Side-chain edits in a minibinder against a Bacillaceae response regulator

The binder covered a largely helical surface of its target, a response regulator transcription factor from Bacillaceae. Aliphatic and aromatic side chains ran along this surface and an adjoining loop, flanked by charged and polar groups.

Target sequence: MAKIALLDKDPLARDKMRQSLRMEESYRIVAEGQDGRFVLPIMRAHNPDIYIMCSKMPNVNGVEAAKELIEEVSEAKIIMVFSNEQDIELTASLCAGVMGFVSIERIEDWLKEAVRNLLSNRIYMDPYISTEILKEYRKLSDRTKKHKFGRASIFTTREQVVLQSLVKGKSNFEIADELHISDKTVKNHISSILKKSDTECRTRAVVKAIKYGWVKF

Starting sequence of the 70-residue minibinder: MSSEEDRLFDNQFLEILENVLEYAEQYTSEQLEVTLDVIEDWMEYYPDSPNYEDYKKLYEALKKKLEEQQ

Folding the sequences together gives this model.
């Protein structure tokens, strides 16, 4: 029999949670709270297997309650319930160790399934949450693609051309001649490249550009 | 950039994809298309992943789910 705690300021939300779980005889609601301050007292009194928490609570919100709980019980199983994606602080919730996310609109359909998943050490994520996390993985891949193809967003178009010429070993004079600009203008572009790449000299900038794929070579 | 950072995200990525596939019926076609694109990008980014074969299987399974919606 799994012991479940419900934490949400809204008694109607807690009713939805209770109704969603009522038909499952293997689950027992052992505690309820209106405030994130109750998460540790509930843990000490009842030792729940699952904590279902609203992301938005008075005094101690869901993210802070999750952090406090997991600090005391490292394998605590938490389902975050949310009504608005801005309320869940997604990065902080994931870093705290929250394994389940269910929107308030999906409680009747999916809360029981989320509980089953967490009891089996599997995650449950609302499609909105999954999609937001996947965007972070895309950002990681995109940064590598930009470096691999020499398309770093920090460089202007002209700076990118100058950087490509530096990697090919061209002198300032050769760059100035090819681009039909003054030697002074080339030096200014190189200075800007050094600043943006956080390097102290052109040799270091060339090495970094090759290493991180900022140019085709 | 860090190979340690890549390993941490790789295991999390696998769990997320398994969850998406298990509950694919909750996802829009657009969300599944994004998921497929991210799988391709991650496989290119981390070709030595211990989970690489799992990503190939997940990609084909999710592609089938997307086709069933269309």
């Amino acid at each position: 029999m799994a012991k479940i705690a419900l934490l949400d300021k809204d008694p109607l939300a807690r009713d939805k949670m209770r109704q969603s779980l009522r038909m499952e005889e293997s689950y027992r609601i052992v505690a309820e709270g209106q405030d994130g301050r109750f998460v540790l007292p509930i843990m000490r009194a009842h030792n729940p297997d699952i904590y279902i928490m609203c992301s938005k609570m008075p005094n101690v919100n869901g993210v802070e309650a999750a952090k406090e709980l997991i600090e005391e019980v490292s394998e605590a199983k938490i389902i975050m319930v949310f009504s608005n994606e801005q309320d869940i602080e997604l990065t902080a919730s994931l870093c705290a160790g929250v394994m389940g996310f269910v929107s308030i609109e999906r409680i009747e359909d999916w809360l029981k399934e989320a509980v089953r998943n967490l009891l089996s050490n599997r995650i449950y994520m609302d499609p909105y949450i999954s999609t937001e996390i996947l965007k972070e993985y895309r950002k990681l891949s995109d940064r590598t693609k930009k470096h691999k193809f020499g398309r770093a967003s920090i460089f202007t178009t002209r700076e990118q051309v100058v950087l490509q010429s530096l990697v090919k070993g061209k002198s300032n004079f050769e760059i100035a001649d090819e681009l039909h600009i003054s030697d002074k203008t080339v030096k200014n572009h190189i200075s800007s490249i050094l600043k943006k790449s956080d390097t102290e000299c052109r040799t270091r900038a060339v090495v970094k550009a090759i290493k991180y794929g900022w140019v085709k070579f | 950039m860090s190979s340690e950072e890549d390993r941490l995200f790789d295991n999390q990525f696998l769990e997320i994809l398994e969850n998406v596939l298990e509950y694919a019926e909750q996802y829009t076609s657009e969300q599944l298309e994004v998921t497929l694109d991210v799988i391709e990008d991650w496989m290119e980014y981390y070709p030595d992943s211990p989970n690489y074969e799992d990503y190939k299987k997940l990609y084909e399974a999710l592609k089938k789910k997307l086709e069933e919606q269309q």

Initially, the binder's first helix lay across target I123, L134 and Y137 and reached W110 and E113, while its second helix followed the target from L134 to T144. All structures were computed, and every effect on binding was judged from a prediction of the interface rather than measured. Each mutant was compared with its parent, the best design up to that point. Residues numbered above 70 belong to the target.

The I16L mutant ranked lower than the starting design and was set aside. In the first helix, isoleucine had rested against target I133 and L134. Leucine kept these partners and added M125 and S130, but binder Y23 lost target W110, and binder Q26 lost its hydrogen bond to R106. The different branching may have disturbed the fit farther along the helix.

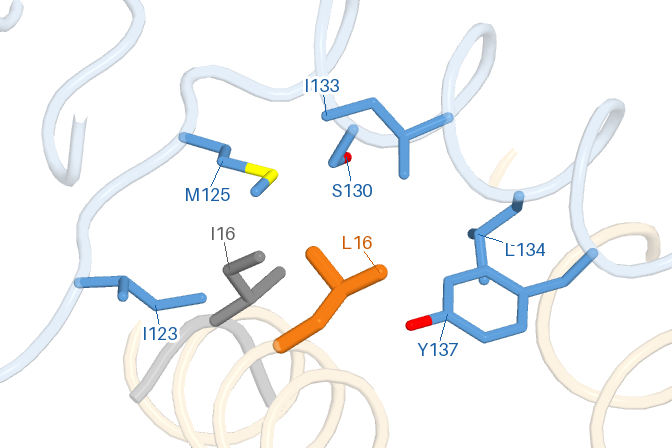
I16L, with the old side chain in gray, the new one in orange, and target residues including M125, S130, I133 and L134 in blue. Only one of the repeated predictions is pictured each time, with dashes for its possible hydrogen bonds; the text goes by what most predictions agree on, which may be fewer bonds.

With E15D and V38D together, predicted binding was far weaker. Binder E15 had lain against target I123, and V38 against L134 and R138, but the mutant could not be placed reliably on the target. Burying a carboxylate beside L134 was a plausible cost, although the two edits were not separated.

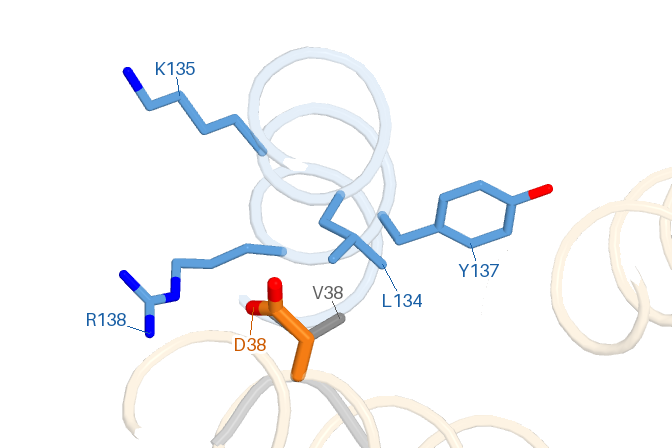
V38D, laid onto the parent's pose, near target L134, K135, Y137 and R138.

V38F alone underperformed in silico. Phenylalanine retained valine's contacts with target L134 and R138 and also reached K135, yet binder Q26 came away from target R106, Y124 and P127. A bulky ring on the second helix may have been accommodated at the expense of the first.

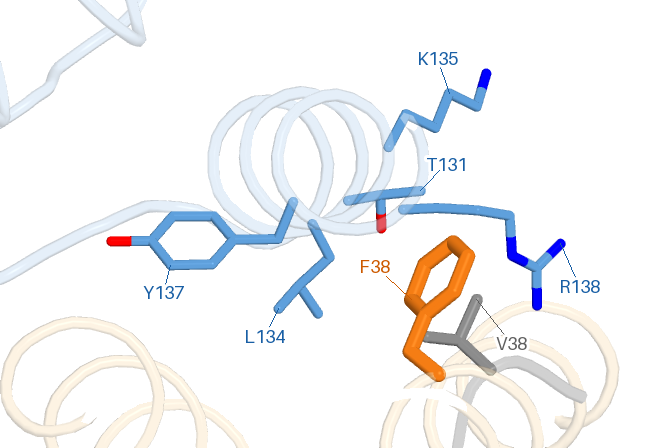
V38F among target T131, L134, K135 and R138.

Combining V34T with Y45N left predicted binding about unchanged, and the parent was retained. T34 met target K135, where valine had lacked a stable partner. N45 replaced tyrosine's packing against target S141 and T144 with hydrogen bonds to S141 and K145. These gains were perhaps offset by the loss of the salt bridge from binder D37 to R138 and the backbone hydrogen bond from binder F9 to Y137.

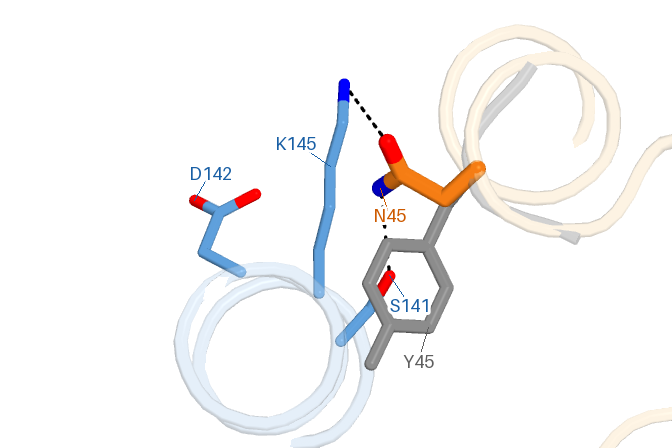
Y45N near target S141, D142 and K145, with the parent laid onto the mutant's pose.

The pair L17F and Y23R was predicted to be severely damaging. Binder Y23 had nestled against target W110, E113 and Y124 and hydrogen-bonded to E113 and N117. Arginine formed a salt bridge with E113 and engaged Y124, but gave up W110 and N117. Meanwhile, F17 pressed against target L134 and the binder shifted.

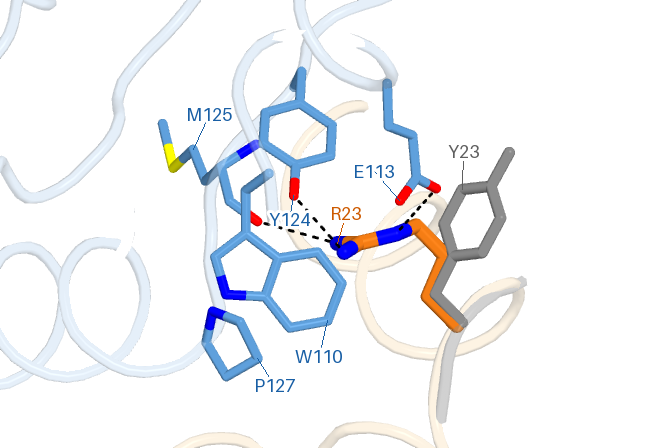
Y23R near target W110, E113 and Y124, with the parent laid onto the mutant's pose.

On its own, L17F was predicted to be tolerated, ranking about level with the parent, and was not adopted. A glancing contact with target L134 became a fuller one, and the binder again shifted. This implicated Y23R in the preceding loss, suggesting that a salt bridge could not replace tyrosine's ring and hydroxyl.

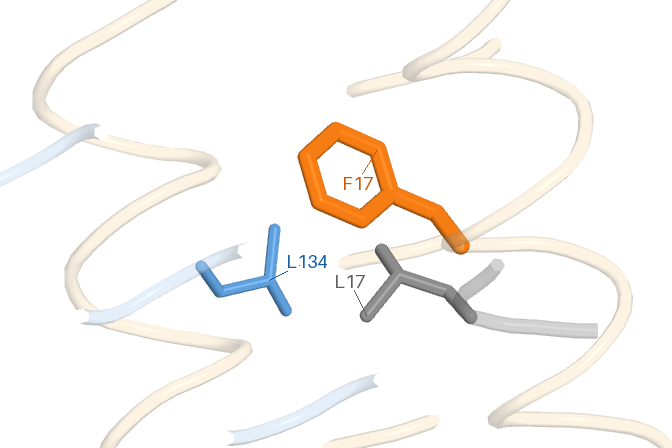
L17F beside target L134.

The mutant carrying F9M and Y27L ranked far lower. M9 preserved the backbone hydrogen bond to target Y137 and the contact with L140, and also leaned on Y137. In the binder's loop, L27 still met target P127 but lost tyrosine's packing and hydrogen bond with S130. Binder N19 and Q26 also lost hydrogen bonds, so weakened polar anchoring was a possible cause, though neither edit was isolated.

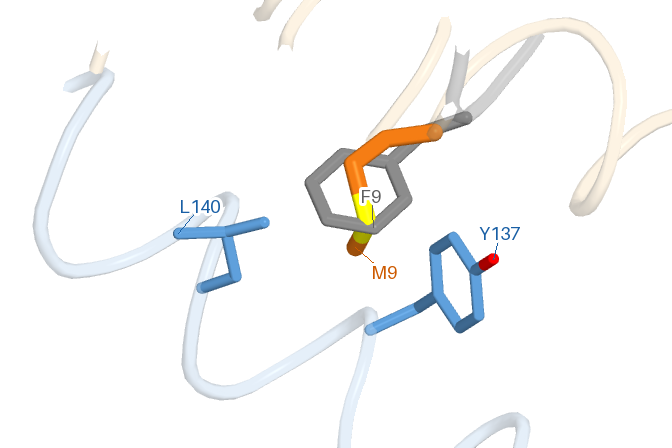
F9M beside target Y137 and L140.

E5Y with D41S improved predicted binding, and this mutant became the parent. D41 had only grazed target R138 and S141, whereas serine hydrogen-bonded to both and sat against R138, suggesting that a small hydroxyl suited this polar patch. Neither glutamate nor tyrosine at position 5 held a lasting target contact. The visible gain lay at position 41, but the credit could not be divided.

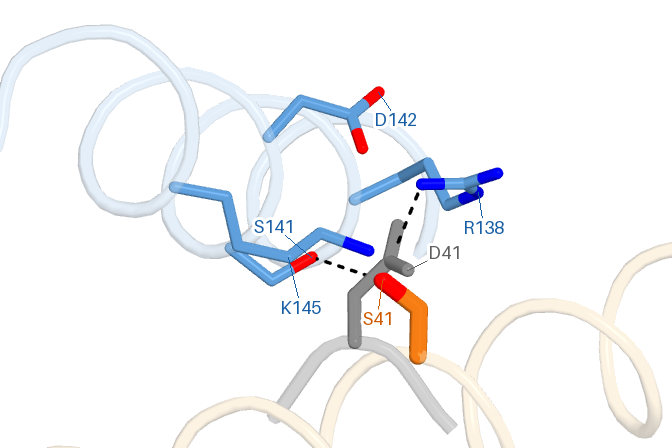
D41S with target R138, S141, D142 and K145.

Predicted binding was reduced by F13M. Like phenylalanine, methionine lay against target L134 and Y137, but the backbone hydrogen bonds from binder positions 9 and 13 to Y137 disappeared, as did the bond from binder S41 to S141. The flexible chain may have seated the first helix less precisely.

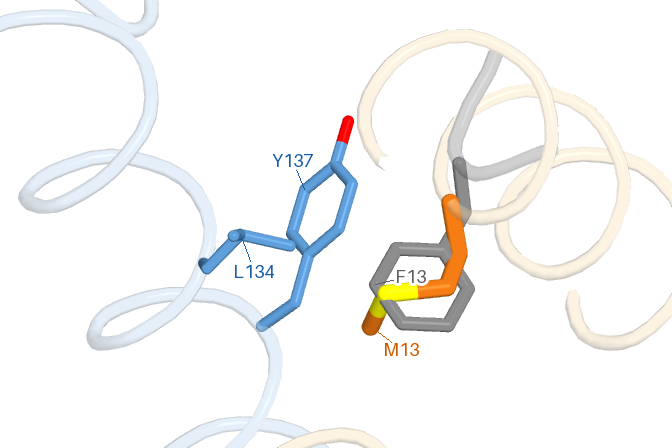
F13M beside target L134 and Y137.

At the same position, F13L outperformed the parent in silico and was carried forward. Leucine gave up target L134 but kept the packing and backbone hydrogen bond with Y137. On the second helix, binder Q31 now reached target P127 and T131, and V34 reached T131. A compact, branched side chain may have let that helix settle closer.

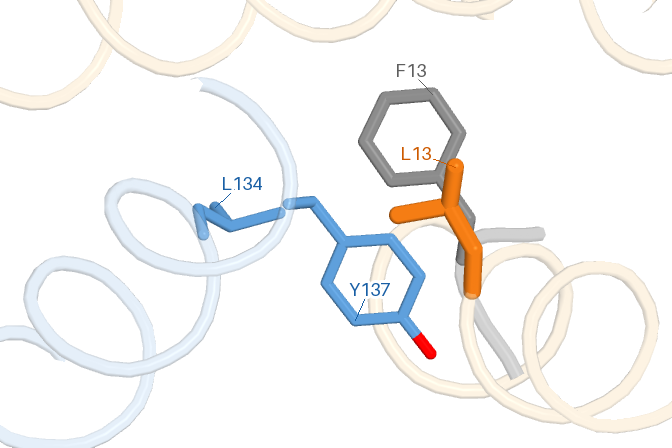
F13L beside target L134 and Y137.

F9Y, combined with the reversion L13F, ranked lower than the new parent. Y9 added target C95 to the existing contacts with Y137 and L140, and F13 regained L134. These added contacts did not explain the decline, although it agreed with the earlier preference for leucine at position 13.

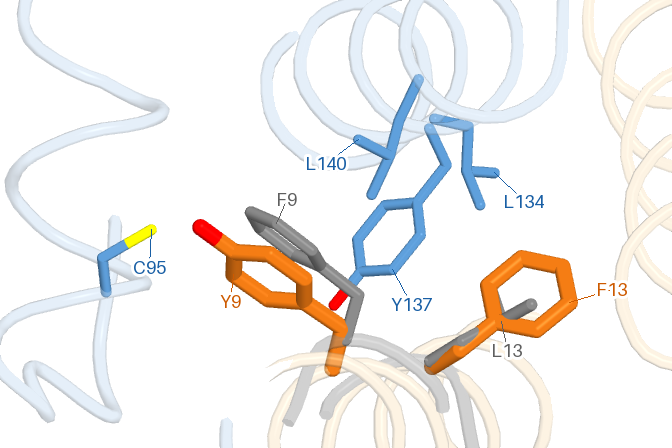
F9Y and L13F with target C95, L134, Y137 and L140.

For E15L with V34I, predicted binding was weaker. L15 rested on target I123 as glutamate had, while I34 kept T131 and extended to K135. Making the binder more hydrophobic at these sites brought no net benefit, and the contacts offered no clear reason.

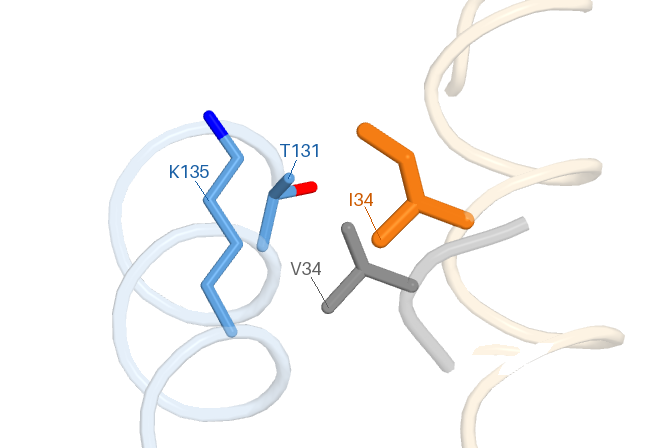
V34I beside target T131 and K135.

The L17V and Q31D mutant underperformed by a wide margin in silico. Valine lost leucine's faint contact with target L134. Glutamine had lain against target P127 and T131, but aspartate merely brushed T131, and binder V34 also let go of that residue. Shorter side chains, one newly charged, may have loosened this part of the interface.

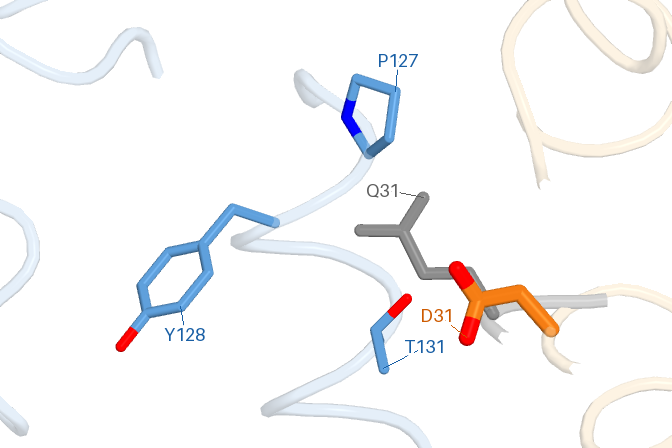
Q31D near target P127, Y128 and T131.

Pairing F9Y with Q12N was predicted to be damaging. Y9 kept target Y137 and L140 and added T91, whereas N12 only skimmed L94, which the longer glutamine had contacted fully. Binder Q31 and V34 lost target P127 and T131, respectively. Both mutants containing F9Y had thus ranked lower, though each carried another edit that could have been responsible.

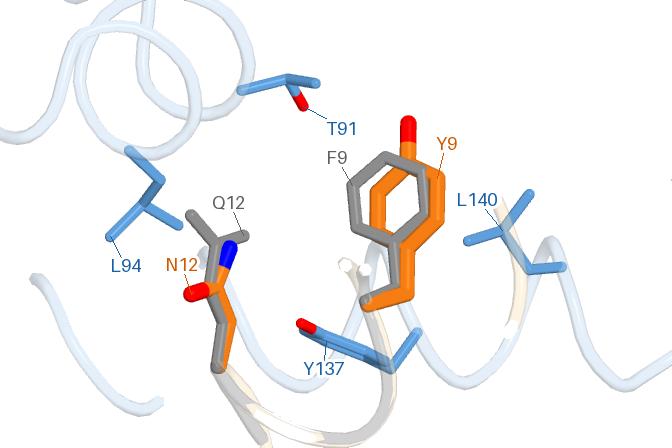
F9Y and Q12N near target T91, L94, Y137 and L140, with the parent laid onto the mutant's pose.

Pairing F9L with Q12K was predicted to be advantageous, and both edits entered the parent. L9 maintained the interactions with target Y137 and exchanged L140 for F149. K12 stayed against target L94 and added a hydrogen bond to its backbone, and binder I16 also reached L94. Lysine's long aliphatic stem and terminal amine plausibly suited a leucine with an accessible carbonyl, although either edit could have driven the gain.

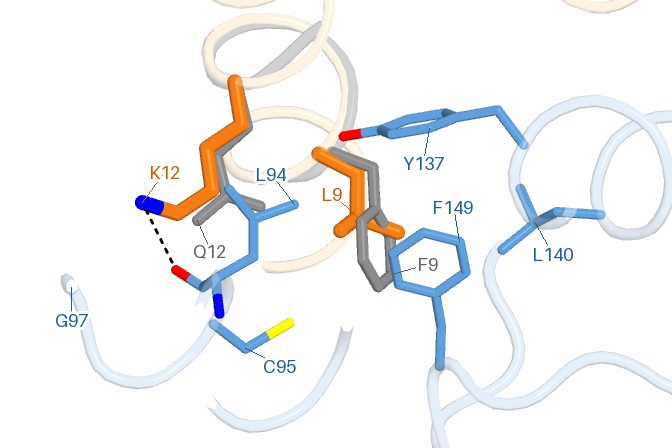
F9L and Q12K near target L94, Y137, L140 and F149, with the parent laid onto the mutant's pose.

Y5D together with L13M greatly reduced predicted binding. In this parent, Y5 lightly touched target C95, F149, G150 and A152, while aspartate found no regular partner. M13 kept the interactions with target Y137 and added L134. Methionine had already been disfavored here, but replacing a ring with a charge beside a mostly nonpolar patch may also have contributed.

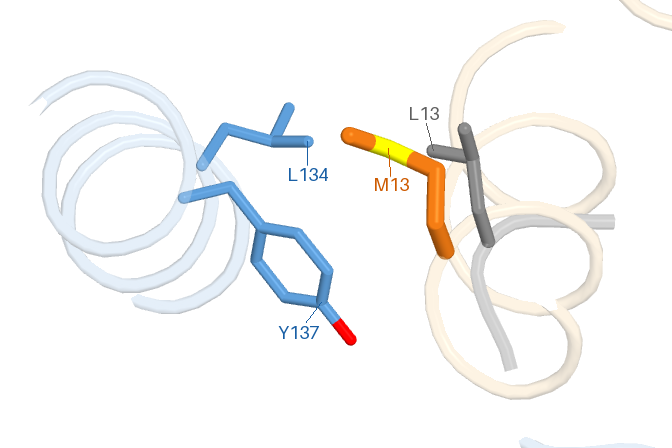
L13M beside target L134 and Y137.

The mutant with Y5E and D6E ranked far below the parent. E5 lost tyrosine's light contacts, and neither aspartate nor glutamate at position 6 engaged the target consistently. Such small contact changes did not readily explain so large a drop. Still, this mutant and the previous one both replaced Y5 with an acid, hinting that the position mattered more than its contacts implied.

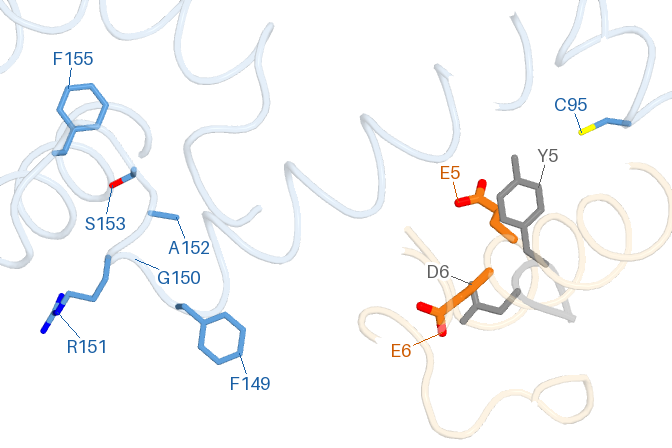
Y5E and D6E with target C95, F149, G150, R151 and A152.

The best design overall carried E5Y, F9L, Q12K, F13L and D41S. It ranked far higher than the starting design, and its interface was predicted with confidence.

Final sequence: MSSEYDRLLDNKLLEILENVLEYAEQYTSEQLEVTLDVIESWMEYYPDSPNYEDYKKLYEALKKKLEEQQ

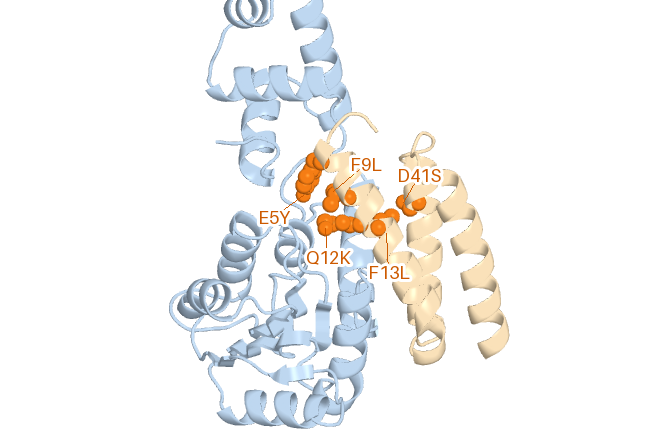
The final complex, with the target in pale blue, the binder in pale orange, and side chains that differ from the start as orange spheres.

Taken together, the predictions favored a binder with moderately sized, branched hydrophobic side chains at the center of the interface: L9 and L13 around target Y137, I16 against L94, M125 and L134, and V38 against L134. Binder T35 and W42, never edited, also covered this nonpolar stretch. The favored design kept tyrosines where a ring could pack and a hydroxyl could bond, with Y23 at target W110, E113, N117 and Y124, and Y27 at P127 and S130. Around these, it placed a long hydrogen-bond donor, K12, at target L94, a small hydroxyl, S41, at R138 and S141, and a neutral amide, Q31, at T131. The unedited binder residues N19, E22 and D37 supplied a hydrogen bond to the target M125 backbone and salt bridges to R122 and R138, respectively. Tyrosine at position 5 was favored on less direct evidence.

The predictions disfavored methionine at binder position 13, leucine at 16, phenylalanine at 38 and, by inference, arginine at 23. Mutants that introduced acids at 5, 31 or 38, or replaced Y27 with leucine, ranked far lower, although always alongside a second edit. Added contacts alone were a poor guide, and the modelled target appeared to prefer side chains that fitted their own site while leaving both binder helices seated.